# Side-chain swaps in a minibinder against a Lactococcus toxin

The target was a Lactococcus toxin of the RelE/ParE family, part of a type II toxin-antitoxin system. The sequence used here may represent a single domain of the protein.

Target sequence: MNNVRLSTKAARDLERLRDFLYYQTRSRQVLRKFDREFENAKDSISKNPSGYPLLEHNKKIRKKYQWKYWYFFIDYSDEVVIQRIFHESENWLNNLE

Starting minibinder, 69 residues: MTPAQEKGWLEIVYEVIEEAGDKELAQIARNMMASGVPAYRGFLRSIKTRSQLERLARVLDAEPEDEVN

Predicted complex (target, then binder):
Amino acid sequence: MNNVRLSTKAARDLERLRDFLYYQTRSRQVLRKFDREFENAKDSISKNPSGYPLLEHNKKIRKKYQWKYWYFFIDYSDEVVIQRIFHESENWLNNLE
Amino acid sequence: MTPAQEKGWLEIVYEVIEEAGDKELAQIARNMMASGVPAYRGFLRSIKTRSQLERLARVLDAEPEDEVN
Repeated sequence: MNNVRLSTKAARDLERLRDFLYYQTRSRQVLRKFDREFENAKDSISKNPSGYPLLEHNKKIRKKYQWKYWYFFIDYSDEVVIQRIFHESENWLNNLE
Repeated sequence: MTPAQEKGWLEIVYEVIEEAGDKELAQIARNMMASGVPAYRGFLRSIKTRSQLERLARVLDAEPEDEVN
């Protein structure tokens, strides 16, 4: 299994998304499901990072869809780093650099 | 909030309700998802009885929204 960590931007994305999700739903149970799905996404990426498609416009970045969110990550030789996390409805292409 | 975002929030909440096993609330959410304008706010407006509100708050582990009319 590969080590998976969050970049600084991805950690900020995670907090932003959790805050917005709670604000919109007022549900701690929705937050718990989001946290579980985040852990599931990390686990899936850890097990098989090369199994996810590369971005057309940046061949270093792979994308994984997990429960309403896209996880953008780079598979380095010794670790996997999640670069950004966006809700599926966000204009994420304009926000990737 | 965009219509796509409202639909997305409804879908998220629906899955939490399904996992909790509340068949009535789940059916109300499914009906809203199949509607012409699927939206979380529309789902909330479809919740009419005190029993439904209390169960929804418990299922979502949520504080009731303060609605001023």

The site on the target combined hydrophobic and aromatic residues (F20, L21, V30, W67 and Y69), a polar stretch (Q24, T25, S27 and Q29) and plenty of positive charge (R26, R28, R32, K33, R36 and K68). The starting binder laid its first helix across this surface, while the end of its fourth helix met target residues S27 to Q29.

All structures and binding effects described here came from computation, and none were measured. Each mutant was compared with the reference, meaning the best design up to that point.

## The first helix and the end of the fourth

E15→R, in the binder's first helix, was predicted to weaken binding. The glutamate had rested against target W67 and hydrogen-bonded to it, whereas the arginine mutant could not be placed on the target with confidence. A positive side chain may have been a poor match for nearby target residues K33 and K68.

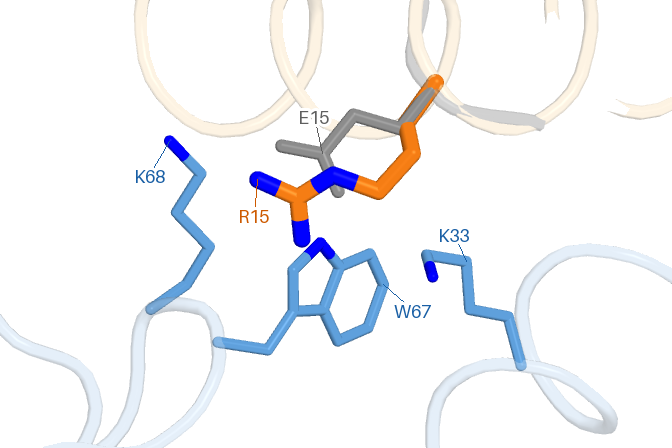
E15→R overlaid on the reference pose, with the old side chain in gray, the new one in orange and target K33, W67 and K68 in blue. Each close-up shows one of several predicted models, with close polar atoms joined by dashes; the text follows the consensus of the predictions, so the two can differ.

E15→W was also disfavored by the calculation, and no reliable pose emerged. Tryptophan could in principle stack against target W67, but it is bulky and lacks the carboxylate oxygens that accept a hydrogen bond, which probably mattered more.

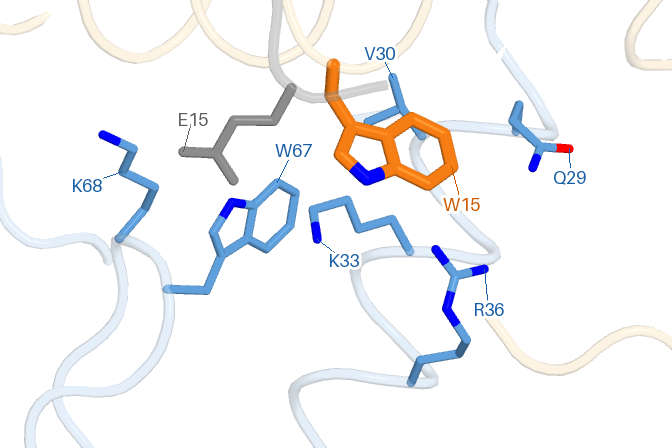
E15→W overlaid on the reference pose, near target Q29, V30, K33, R36, W67 and K68.

L60→Q, in the fourth helix, was predicted to be deleterious. The leucine had leaned on target S27 while its backbone hydrogen-bonded to S27 and to the main chain of target R28 and Q29. The mutant's placement was uncertain. Glutamine offers the same backbone groups, so leucine's side chain may have helped hold them in position.

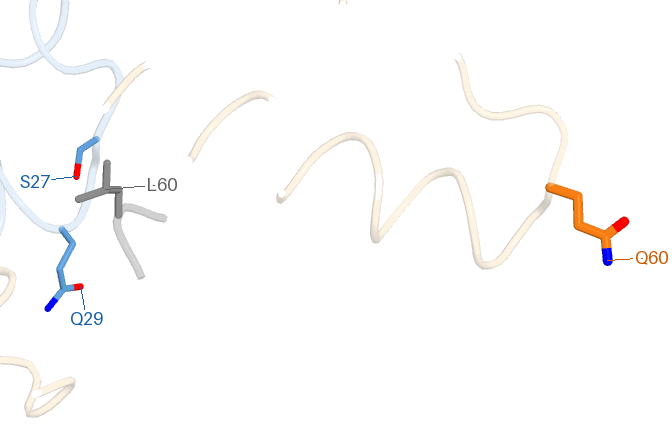
L60→Q superimposed on the reference pose, beside target S27 and Q29.

Back in the first helix, E19→R was predicted to be harmful. The glutamate had lain against target K33 and formed salt bridges with K33 and R36. The mutant had no dependable pose, but reversing the charge would be expected to turn that attraction into repulsion.

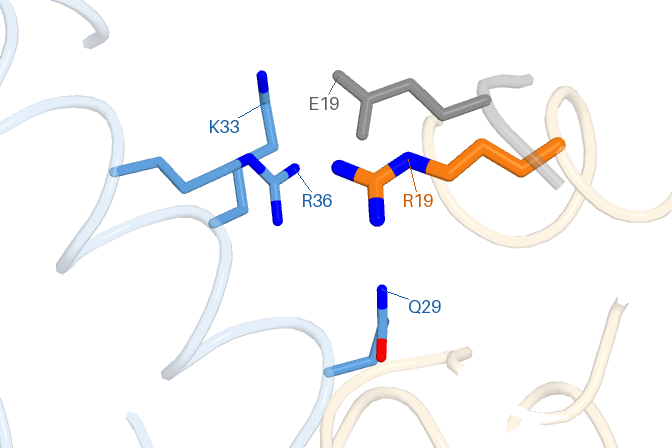
E19→R overlaid on the reference pose, with target Q29, K33 and R36.

L60→K was predicted to weaken binding as well. With no trustworthy model of the complex, the fate of the backbone bonds to target S27, R28 and Q29 was unclear. Like glutamine, lysine gave up leucine's branched hydrophobic shape, and it also added positive charge near a basic surface.

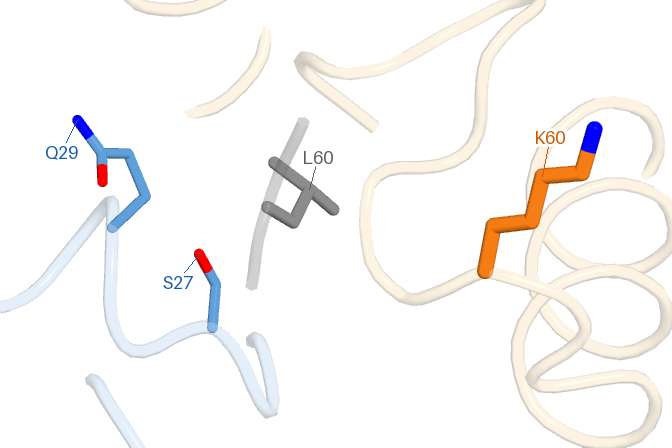
L60→K superimposed on the reference pose, beside target S27 and Q29.

## The N-terminus and the first helix

M1→N, at the binder's N-terminus, was predicted to be beneficial, and this mutant became the reference. Methionine had simply nestled against target Q24, whereas asparagine hydrogen-bonded to it. A small polar residue plausibly made a better partner for the glutamine's amide.

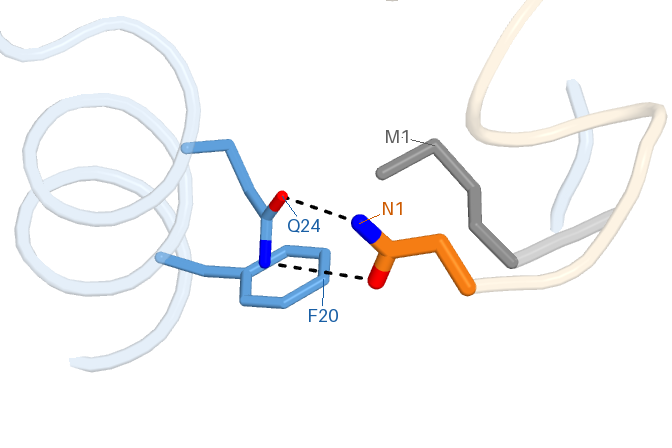
M1→N with target F20 and Q24.

E15→W, repeated in this new background, was predicted to be damaging. Here the glutamate had a salt bridge to target K68 in addition to its packing and hydrogen bond with W67. The mutant gave no convincing pose, and a neutral indole could not have replaced that charge pair.

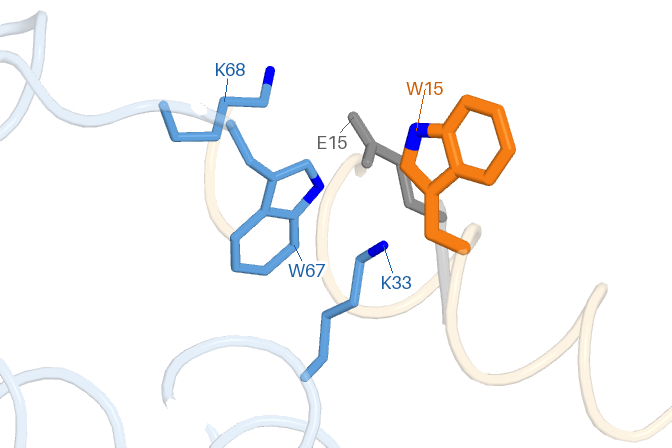
E15→W with target K33, W67 and K68.

E11→Q, one helical turn earlier, was predicted to be neutral and was not kept. The glutamate had formed a salt bridge with target K68 but also sat near the negative charge of target E88. Glutamine hydrogen-bonded to K68 instead, so the lost attraction and the relieved repulsion may have roughly cancelled.

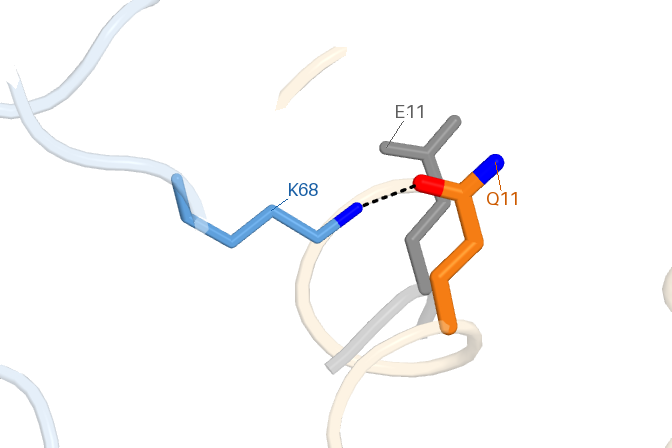
E11→Q beside target K68.

At the N-terminus, N1→I was disfavored by the calculation. The hydrogen bond to target Q24 gave way to packing against target F20. Taken with the methionine result, this suggested that a polar contact was worth more here than a hydrophobic one.

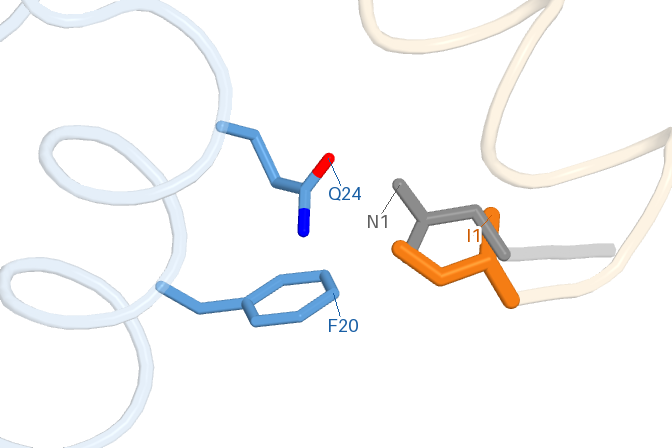
N1→I with target F20 and Q24.

## Around the target's loop and basic helix

P64→Y, in the binder's fifth helix, was predicted to be harmless but no improvement, so the proline stayed. It had made no consistent contact with the target, and tyrosine only grazed target T25. The position seemed too peripheral for a larger side chain to add much.

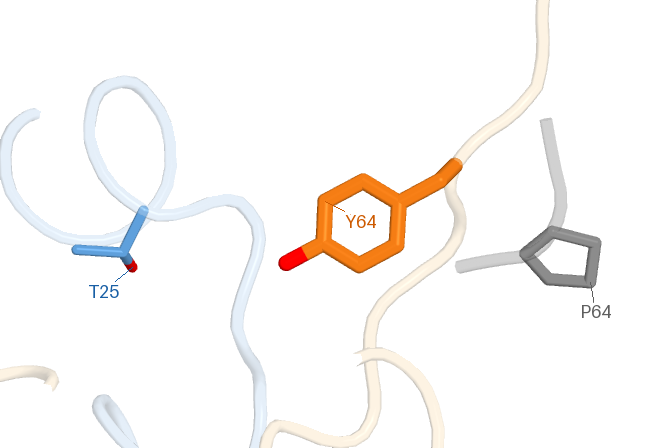
P64→Y near target T25, with the reference binder overlaid on the mutant's pose.

E19→G was predicted to be deleterious. In the reference, this first-helix glutamate had both packed against target K33 and paired with its charge. The mutant could not be positioned reliably. As with arginine, losing the acid was a likely cause, and glycine may also have loosened the helix.

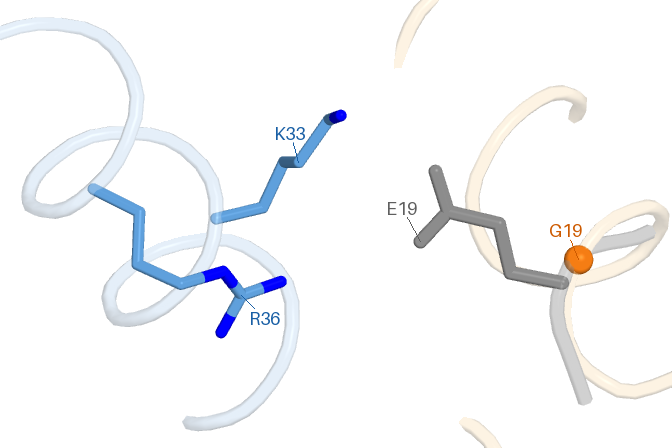
E19→G with target K33 and R36.

D61→G, in the loop after the fourth helix, was predicted to weaken binding. The aspartate had rested on target R28, shared a backbone hydrogen bond with it and formed a salt bridge to target R32. The mutant's binding mode was unresolved, but glycine removed the charge and probably made the loop more flexible.

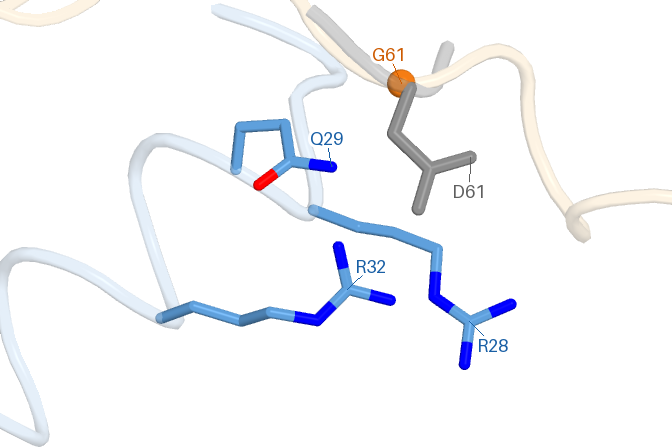
D61→G with target R28, Q29 and R32.

V59→R, in the fourth helix, was predicted to be severely damaging. The valine had only brushed target Q29, and the mutant had no credible pose, so the contacts did not explain the size of the effect. A long, charged side chain may have disturbed the binder's own packing.

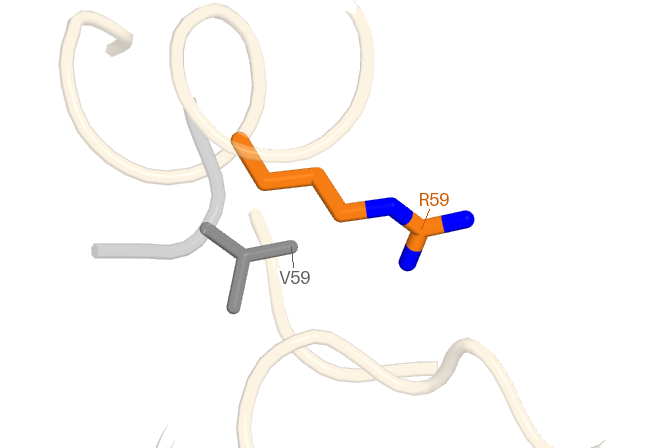
V59→R overlaid on the reference pose, with no target residue close enough to draw.

D61→A was strongly disfavored by the calculation. Like glycine, alanine could not keep the salt bridge to target R32 and left the complex poorly defined. Both results pointed to a need for the aspartate, though the contacts did not show why alanine cost more.

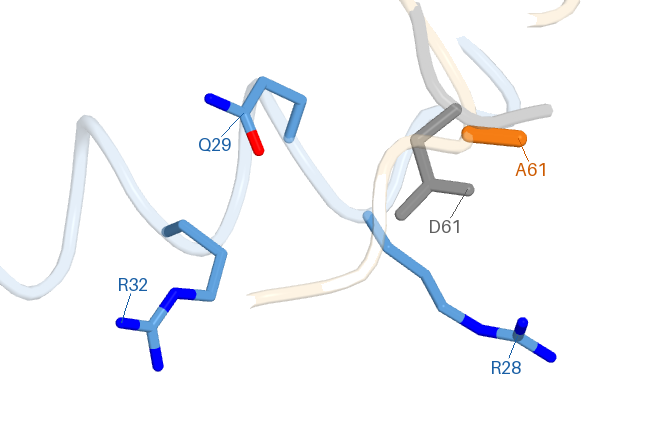
D61→A with target R28, Q29 and R32.

Y40→A, in the third helix, was predicted to be harmful. The tyrosine had made only glancing contact with target Q24 and T25 in the reference, yet without it the binder could not be placed confidently. Such light contact explained little, and the ring may instead have supported the binder's fold.

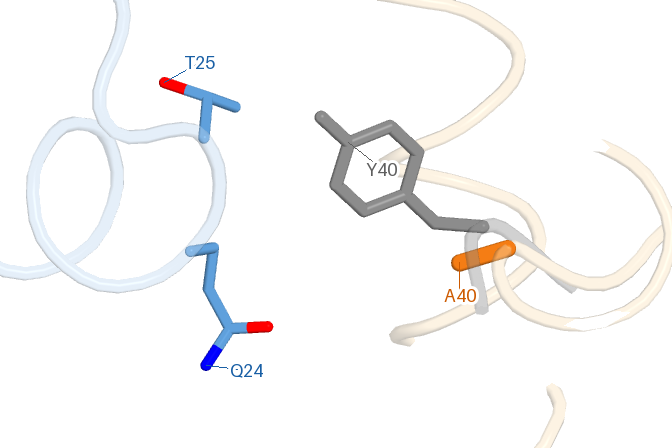
Y40→A beside target Q24 and T25.

## The face toward the target's aromatic residues

E15→D, in the first helix, was predicted to strengthen binding greatly and was carried forward alongside N1. Aspartate kept the hydrogen bond to target W67 and the salt bridge to target K68, although it no longer packed against W67. Elsewhere, binder D66 came to rest on target R26. The shorter acid may have made the same polar contacts with less flexibility, or let the binder settle differently. Unlike arginine and tryptophan, it preserved the negative charge.

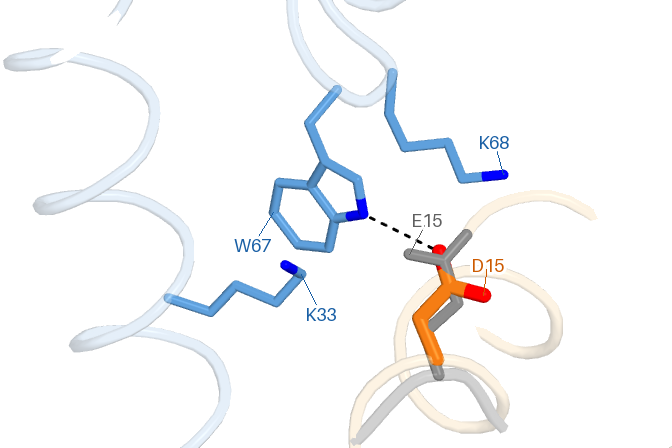
E15→D with target K33, W67 and K68.

W9→L, earlier in the same helix, was predicted to be highly advantageous, and the mutant became the reference. Leucine packed against target F20 and Q24 just as tryptophan had, while binder V13 lost its contact with target T25. These contacts did not account for the gain, though a smaller hydrophobic side chain may have fitted the space more easily.

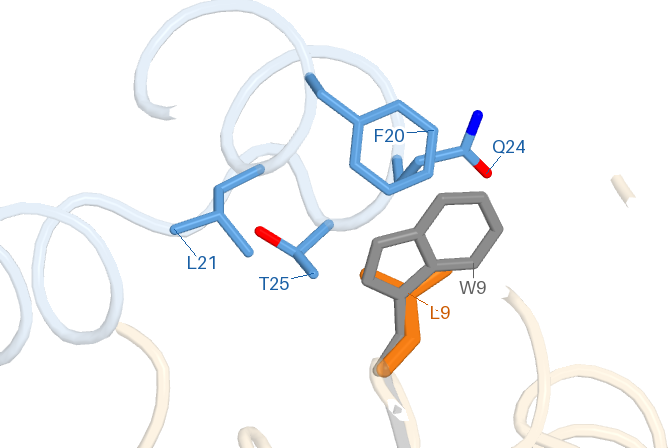
W9→L with target F20, L21, Q24 and T25.

I12→E, midway along the first helix, was predicted to weaken binding sharply. Isoleucine had sat among target L21, V30, W67 and Y69. Glutamate touched target W67, K68 and Y69 and hydrogen-bonded to Y69, but no longer reached L21 or V30. The hydrogen bond from binder N1 to target Q24 also disappeared, as did a backbone hydrogen bond between binder D61 and target R28. Placing a charge in this hydrophobic patch probably cost far more than the new bond returned.

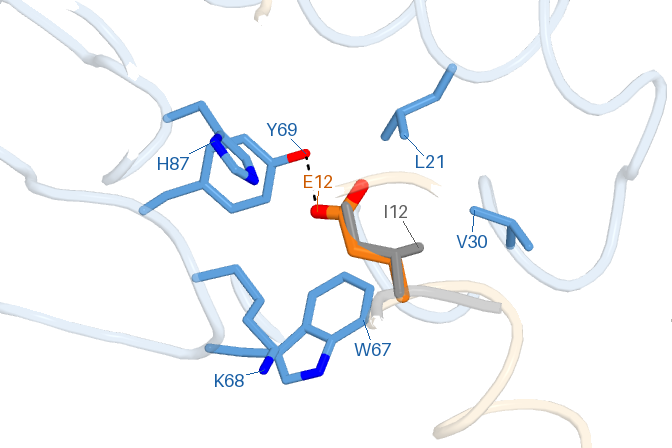
I12→E with target L21, V30, W67, K68, Y69 and H87.

N1→S was predicted to be tolerated, with no clear gain, and the reference kept its asparagine. Serine also hydrogen-bonded to target Q24, consistent with the N-terminus needing a small polar residue more than asparagine in particular.

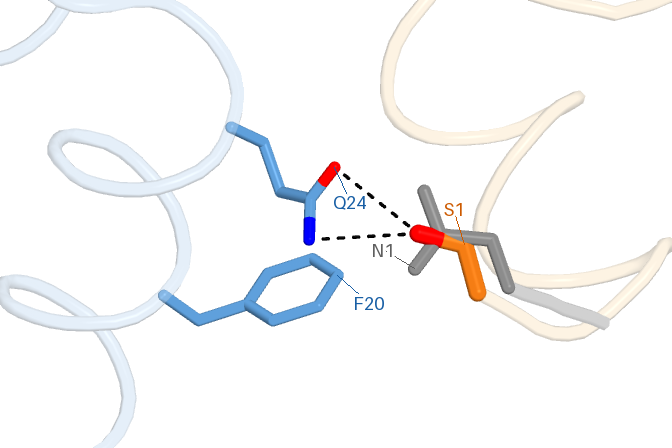
N1→S with target F20 and Q24.

## The interface as a whole

The best design of the series carried M1→N/W9→L/E15→D. It was predicted to bind far better than the starting design, and its interface was modelled with confidence.

Final sequence: NTPAQEKGLLEIVYDVIEEAGDKELAQIARNMMASGVPAYRGFLRSIKTRSQLERLARVLDAEPEDEVN

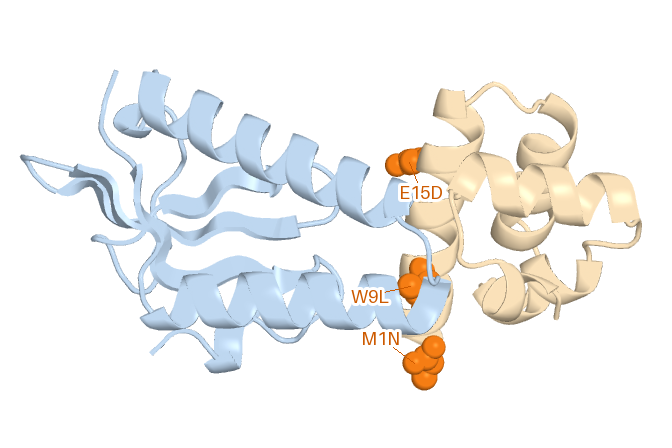
The final complex, with the target in pale blue, the binder in pale orange and the side chains changed by M1→N/W9→L/E15→D as orange spheres.

The predictions favored a binder with a hydrophobic center flanked by acids. On the first helix, I12 filled the patch formed by target L21, V30, W67 and Y69, and leucine was preferred to tryptophan at position 9, against target F20 and Q24. Acidic side chains suited position 15 (preferably aspartate, facing target W67 and K68), position 19 (facing target K33 and R36) and position 61 (facing target R28 and R32). Binder E63 and D66 added salt bridges to target R28 and R26, respectively, though neither was varied.

Around that center, the calculation favored a small hydrogen-bonding residue at position 1 for target Q24, and leucine at position 60, where the two backbones met. It also favored keeping binder V59 and Y40 despite their modest contacts, while positions 11 and 64 accepted the swaps tried. The changes it disfavored were a charge at position 12, loss of the acid at 15, 19 or 61, a polar or basic residue at 60, arginine at 59, alanine at 40 and a hydrophobic residue at the N-terminus.